The binder covers a largely nonpolar surface on an archaeal nascent polypeptide-associated complex protein, where the leucines and methionine of a helix lie beside strands with both greasy and polar side chains. All structures and binding effects described here come from computation, and none has been measured.

The target sequence is: MIPGMGRGLNPRQLKMLMKRLGIEVEELEGVKRVIIVKEDCELYVEDPSVTIMRTPEGETIQVAGKLKEMPLGSREDAEKEGKREGGVEVPEEDIQLVMDQTGVSRERAIEALKATSGSPAEAILKIMEEG

The binder, a nanobody numbered sequentially along its chain, starts as: ELQLVESGGGLVQAGGSLTVSCAASGRISDNQFTGWSRQAPGKERELVAVILSSGLTRYADTVKGRFTISRDNAKNTLYLQMNSLKPEDTAMYYCAAFTVPPTDDNYWGQGTQVTVSG

Predicted starting complex, target first:
Amino acid sequence: MIPGMGRGLNPRQLKMLMKRLGIEVEELEGVKRVIIVKEDCELYVEDPSVTIMRTPEGETIQVAGKLKEMPLGSREDAEKEGKREGGVEVPEEDIQLVMDQTGVSRERAIEALKATSGSPAEAILKIMEEG
Amino acid sequence: ELQLVESGGGLVQAGGSLTVSCAASGRISDNQFTGWSRQAPGKERELVAVILSSGLTRYADTVKGRFTISRDNAKNTLYLQMNSLKPEDTAMYYCAAFTVPPTDDNYWGQGTQVTVSG
Repeated sequence: MIPGMGRGLNPRQLKMLMKRLGIEVEELEGVKRVIIVKEDCELYVEDPSVTIMRTPEGETIQVAGKLKEMPLGSREDAEKEGKREGGVEVPEEDIQLVMDQTGVSRERAIEALKATSGSPAEAILKIMEEG
Repeated sequence: ELQLVESGGGLVQAGGSLTVSCAASGRISDNQFTGWSRQAPGKERELVAVILSSGLTRYADTVKGRFTISRDNAKNTLYLQMNSLKPEDTAMYYCAAFTVPPTDDNYWGQGTQVTVSG
């Protein structure tokens, strides 16, 4: 790029110039959501672009995306839905069977059932071998 | 397309003051940084002053306390007031607008020459 032609530097060169000025720029990867919890509501940005700028005076976070205002407690509801949708379905009767046969907690029974593709017999055996 | 045009450069005695201006043709978006860089003969380009999108300013150590960057949004114009000029400040001064994080879509003017003698 030739200076003075009205065209910019490539992004890497710009980041280096900014770093020499004491501005470090970090683009966060894999951010699912940003939640701002206020006294009376929660603000959500799903699938945001998030950039952190660091200077000696402090850090600034830039969040780009569609902002939604939601009632308090909405983050807890969203977390519950994510866990259910991301897992193997585990019927309550199978969970109870594993708990009854092994004496483990509900969480451990669910974990074993998921590890064995929802098979109560294999989940029970797995738990018993672990002791 | 955003175009940037610098003006106000010239010859100044050491210890003197000079203000350079940058007129923007088009809208500078709220997520863009604006600033000034300079390049002296045989040296790499460096950023000397920026205004963040929040309005906060940053300066290179070599110009802190001597240079002041400002922006007039109504006139769509960026300024760099340079005081206590030194021969080392001699350079071509370029106005810039760019996003954070930086992309290929950043803008630079053609530059205005500042020469500090003595």

In the starting model, binder residues F33, L47, V50 and F98 rest against the target helix, while CDR3 spans helix and strands. This design is the first lead.

Computationally, the mutant carrying T57I/P101T binds comparably to the current lead. Binder position 57, in CDR2, has no stable contact either way. In CDR3, threonine gives up the proline's contacts with target E27 and T51, and binder P102 leaves the helix. New CDR2 contacts with target T55 and T60 may compensate. Only improvements are carried forward, so the lead stands.

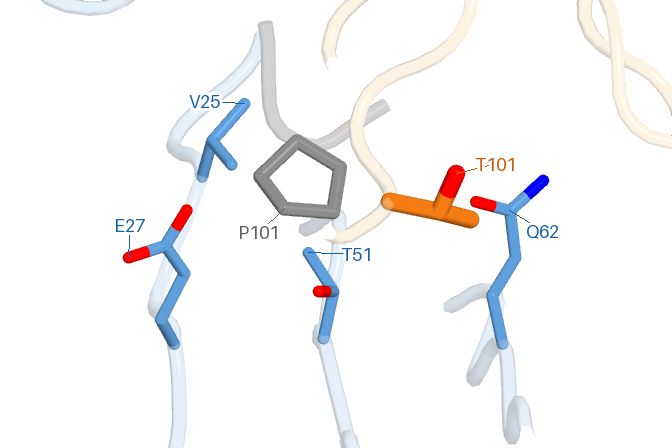
P101T is shown near target V25, E27, T51 and Q62, with the old side chain gray, the new one orange and target residues blue. Here and below, any dashes link polar atoms that lie close in one sampled model; only those that persist from model to model count as bonds in the text.

Following R58W/V100M, the complex is predicted to be far less stable. Binder R58, in CDR2, lies along target L21, I23, T55 and P56, hydrogen-bonds to the L21 backbone and pairs with E57. Tryptophan cannot supply that charge, but the mutant also alters the CDR3 residue touching target V25, and it cannot be placed reliably.

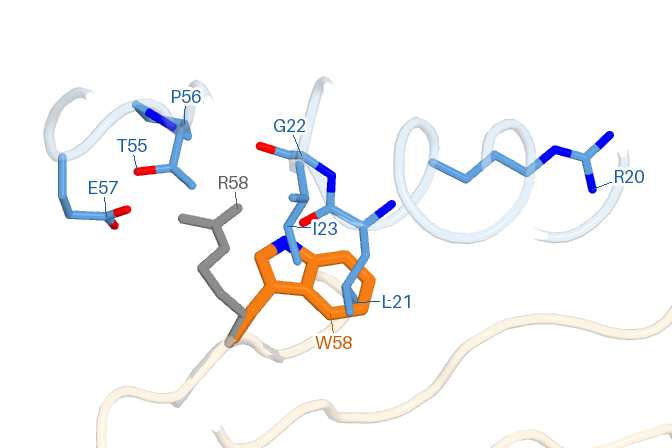
R58W is laid onto the earlier pose beside target L21, I23, T55, P56 and E57.

If the binder takes on V50Y/N106L, its engagement is expected to be severely impaired. No dependable pose emerges. Tyrosine may crowd the place where the CDR2 valine meets target L21, while leucine replaces a CDR3 asparagine that hydrogen-bonds to the backbone of target L9.

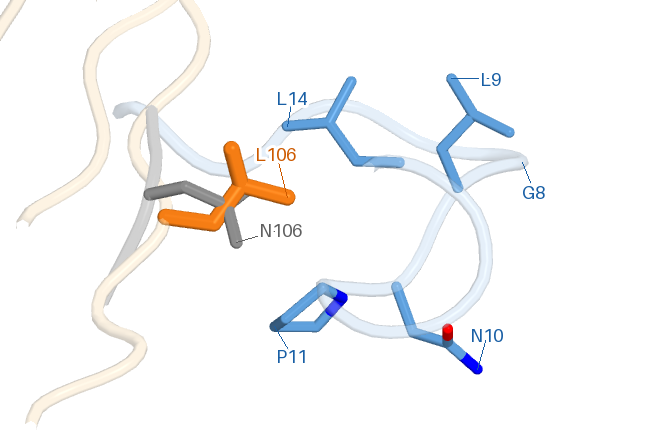
N106L is shown with target G8, L9, P11 and L14.

With F98L/T103S/D104Y, all in CDR3, predicted affinity stays about where it was. Leucine keeps target L14 but loses M18, and binder position 103 remains marginal. In a shifted pose, tyrosine extends beyond the aspartate's contact with target P11 to hydrogen-bond with K15 and E27. Binder P102 meanwhile loses the helix, perhaps cancelling the gain.

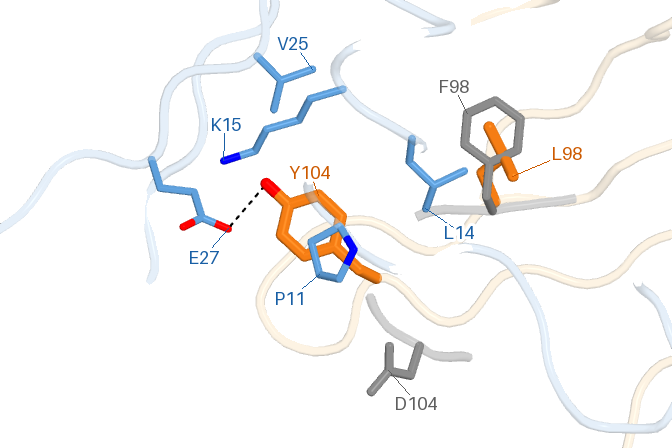
D104Y and F98L appear near target P11, L14, K15 and E27, with the old binder laid onto the new pose.

The R58W/N106S mutant is computed to bind far less favorably than the current lead. Its placement is uncertain. Both mutants bearing W58 fare badly, which suggests that the arginine's salt bridge matters, although shortening binder N106 beside target G8 and L14 may contribute.

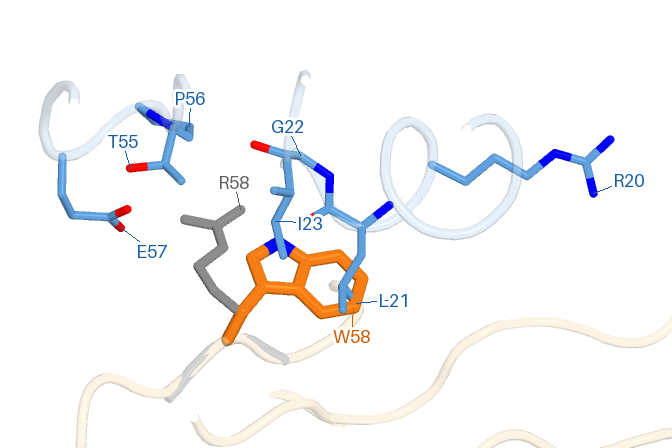
R58W is overlaid on the earlier pose near target L21, I23 and E57.

Following F98L/P102V, the modelled complex is about equally stable. Leucine again falls short of target M18, and valine keeps the proline's contacts with target P11 and L14 but not K15. Both sites seem to accept these nonpolar substitutes, possibly helped by new packing from binder L56.

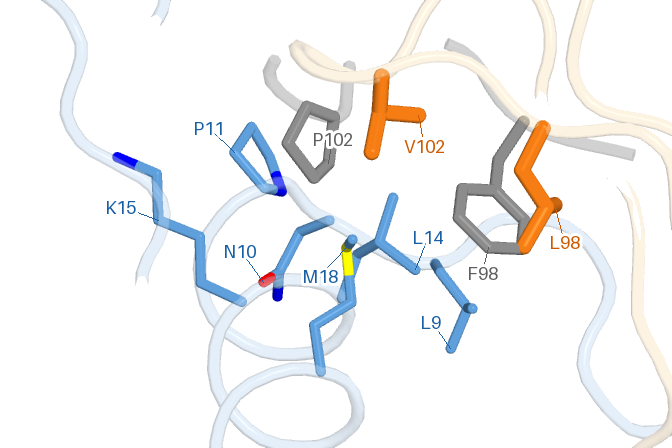
P102V and F98L are shown with target P11, L14, K15 and M18.

If the binder takes on F33Y/Y59L/F98T, its predicted engagement is impaired. The CDR1 tyrosine retains the phenylalanine's contacts with target M18 and M53, and CDR2 position 59 only grazes target L21 either way. Threonine loses M18, as leucine does without a net penalty, so its polarity or the accompanying changes may be responsible.

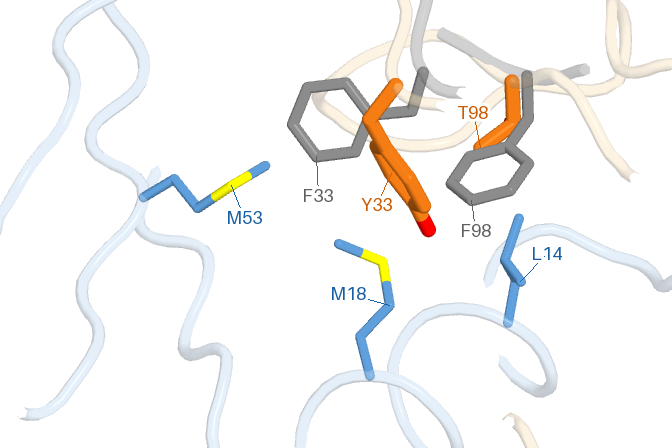
F33Y and F98T appear beside target L14, M18 and M53.

With F33N/L56I/D104I, predicted affinity rises sharply, and this mutant becomes the current lead. The pose shifts. Asparagine gives up target M18, keeps M53 and hydrogen-bonds to Q62, whose amide is a natural partner. Binder I56 meets the target loop at E57 and G58, where leucine had no lasting contact, while position 104 lets go of target P11. Binder L52 also settles against target I23 and M53. No single change can be credited.

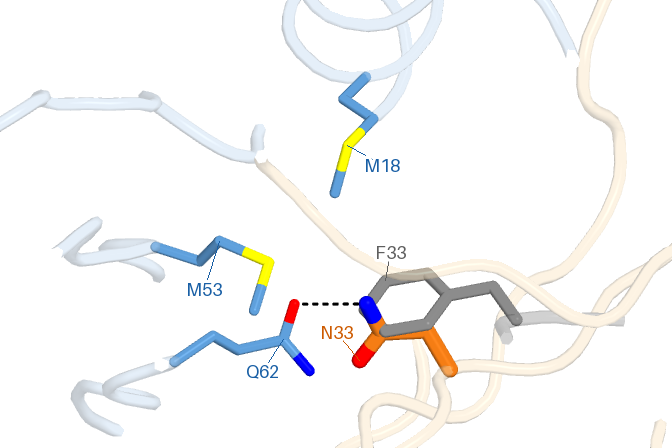
F33N is shown with target M18, M53 and Q62.

Computationally, the Q32Y/N33F mutant binds less favorably than the current lead. CDR1 position 32 makes no firm contact either way. The restored phenylalanine regains target M18, but the hydrogen bonds from binder positions 31 and 33 to target Q62 disappear, suggesting that asparagine better suits this pose.

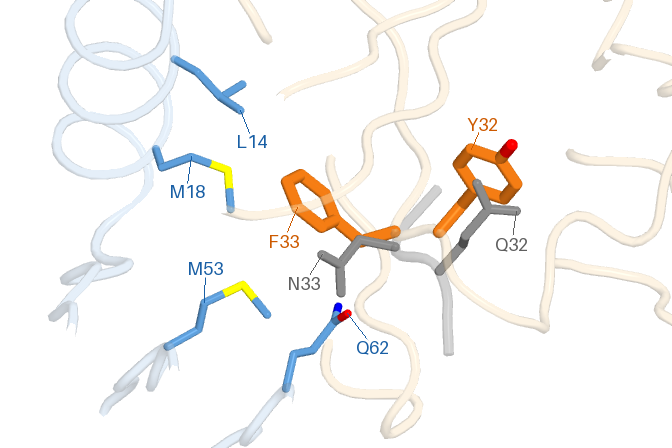
N33F and Q32Y appear near target L14, M18, M53 and Q62.

Following L52H/P102L/T103E, the complex is predicted to be much less stable, with no trustworthy pose. Binder L52 lies against target I23, M53 and T60, a mostly nonpolar patch that may suit histidine poorly. Replacing the proline beside target P11, or adding charge at the uninvolved binder position 103, could also matter.

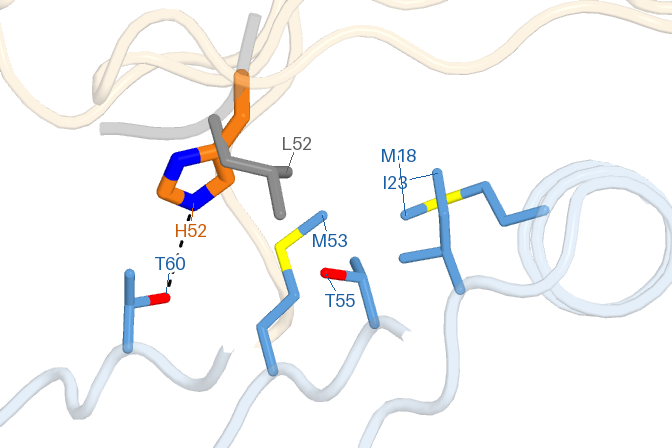
L52H is shown with target I23, M53 and T60.

If CDR2 takes on S53P/I56S, engagement is expected to weaken. Proline reaches target M53, where the original serine only brushes T60 and Q62, but binder N33 and L52 lose M53, and N33 loses its hydrogen bond. The new serine at 56, perhaps too small, gives up target E57 and G58.

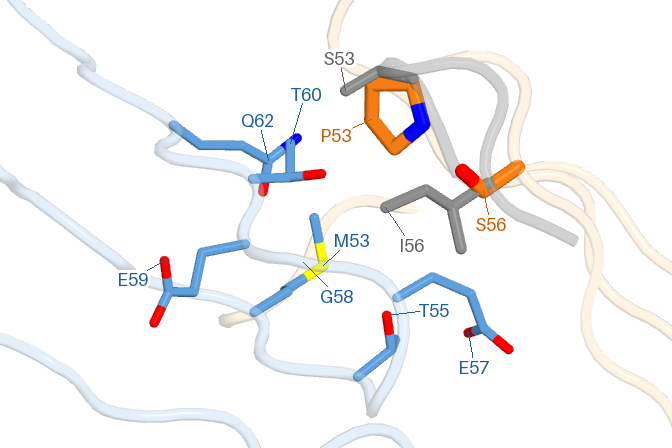
I56S and S53P appear beside target M53, E57, G58, T60 and Q62.

With L52H/P101Q/P102F, computed affinity falls steeply, and the binder cannot be positioned with confidence. Histidine again comes under suspicion, but both mutants containing it also replace binder P102, and this one removes the proline against target T51 too. Losing both prolines may loosen CDR3.

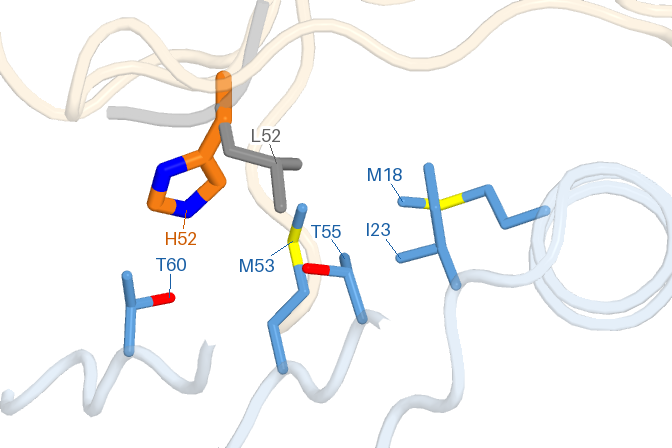
L52H appears among target M18, I23, M53, T55 and T60.

The I56Y/F98V/P101Q mutant is computed to bind less favorably than the current lead. Tyrosine keeps the loop contacts and hydrogen-bonds to the backbone of target E57, while glutamine trades simple packing for hydrogen bonds with target S49, T51 and Q62. Yet valine loses target M18, and binder N31, N33 and S54 lose their hydrogen bonds, apparently outweighing the gains.

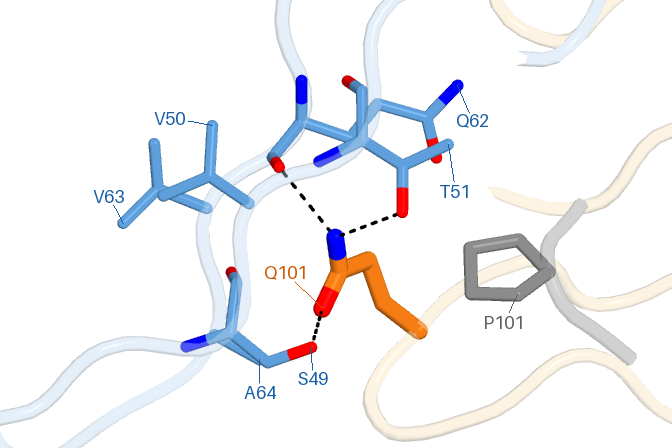
P101Q is shown near target S49, T51, Q62 and A64, with the old binder laid onto the new pose.

Following S54Y/V100A/I104E, the modelled complex is less stable. Binder V100 bridges target helix and strands, touching L14, M18, V25, T51 and M53, of which alanine reaches only M53. Tyrosine stays against target T60 without the CDR2 serine's hydrogen bond. The glutamate's new contact with target P11 seems insufficient to repay these losses.

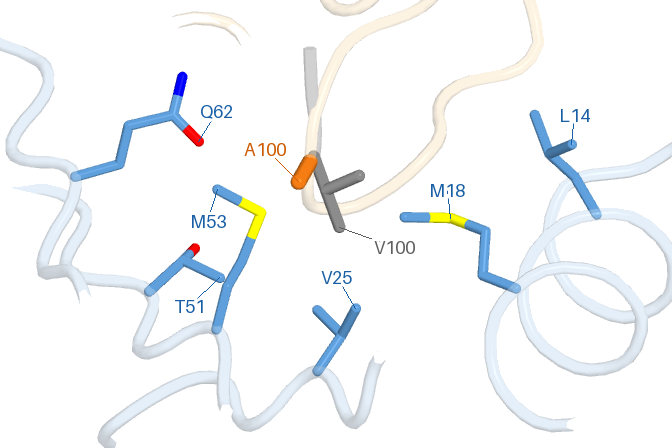
V100A is shown with target L14, M18, V25, T51 and M53.

If the binder takes on Q32Y/N106T, its engagement is predicted to be enhanced, and this mutant becomes the current lead. Binder position 106 exchanges a backbone hydrogen bond with target R7 for packing against L9, which threonine's methyl group may favor. Y32 again has no stable contact. Binder P101 gains target P11 and K15, while binder N33 loses its bond to Q62 and E44 its salt bridge to R20. These mixed contacts do not clearly explain the improvement.

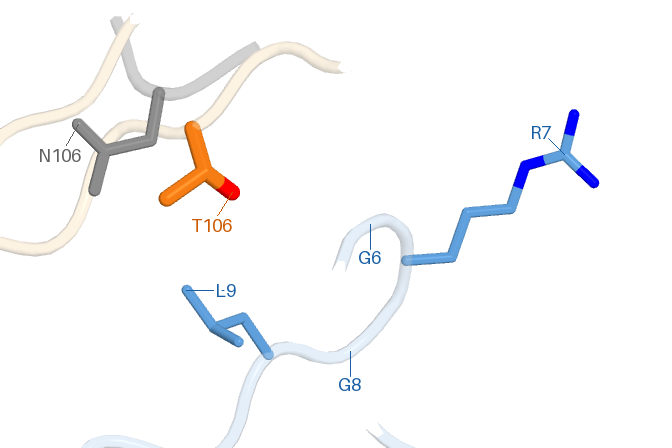
N106T appears beside target G6, R7, G8 and L9.

With F98E/P102L, predicted affinity falls greatly. Glutamate scarcely reaches target L14 and M18, which the phenylalanine covers, and a charge is probably unwelcome on that greasy surface. Leucine touches target L14, K15, V25 and E27 where proline meets E27 and S49, while binder V100 loses target M18 and V25.

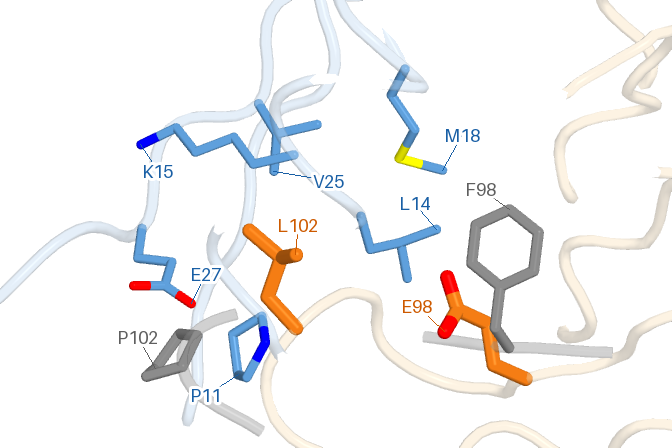
P102L and F98E are shown near target L14, K15, M18, V25 and E27, with the old binder laid onto the new pose.

Computationally, the L52Y/P101S mutant binds far less favorably than the current lead. The pose shifts, and serine exchanges the proline's helix contacts for hydrogen bonds to target S49. Tyrosine keeps target I23 and T60 but loses M53, and binder S54 leaves T60. The larger ring may fit poorly, though the CDR3 change could share responsibility.

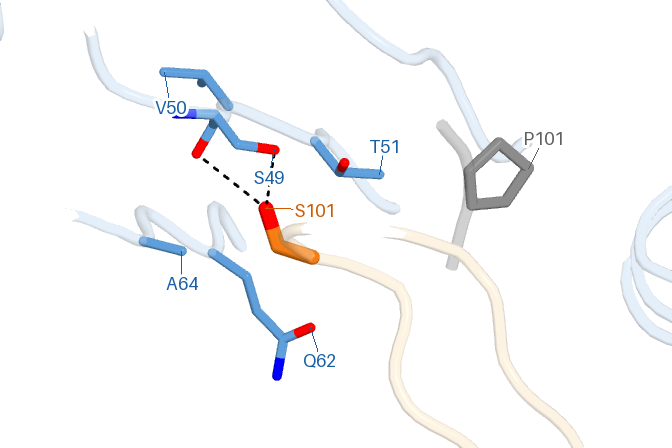
P101S appears near target S49, T51, Q62 and A64, with the old binder laid onto the new pose.

The best design overall carries Q32Y/F33N/L56I/D104I/N106T. It is predicted to bind far better than the start, and its interface is modelled with moderate confidence.

Its sequence is: ELQLVESGGGLVQAGGSLTVSCAASGRISDNYNTGWSRQAPGKERELVAVILSSGITRYADTVKGRFTISRDNAKNTLYLQMNSLKPEDTAMYYCAAFTVPPTIDTYWGQGTQVTVSG

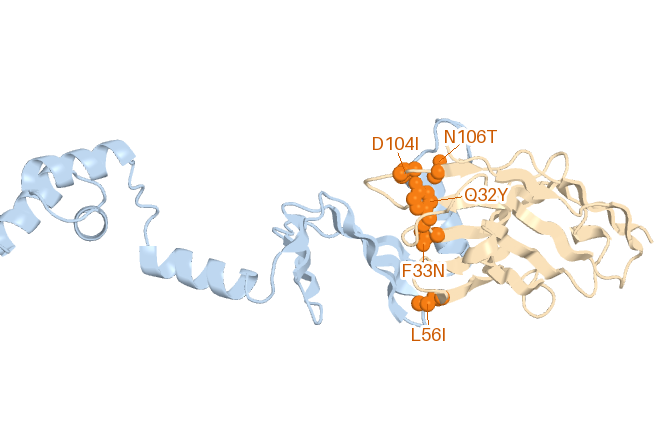
The final complex shows the target in pale blue and the binder in pale orange, with changed side chains as orange spheres.

The predictions favor a binder that covers target L14, M18, L21, I23 and M53 with nonpolar side chains, here L47, V50, L52, F98 and V100, with leucine apparently tolerated at 98. Around this core they favor binder R58 paired with target E57, a small hydrogen-bonding S54 at target T60, and the combination of N33, I56 and I104, joined by Y32 and T106. The best design also keeps both CDR3 prolines.

Because the changes come in groups, the warnings are inferences. The predictions disfavor mutants with rings at binder positions 50, 52 or 58, a small or charged residue at 98, or a shortened side chain at 56 or 100. Extra hydrogen bonds bring no predicted gain here when they come at the expense of existing packing.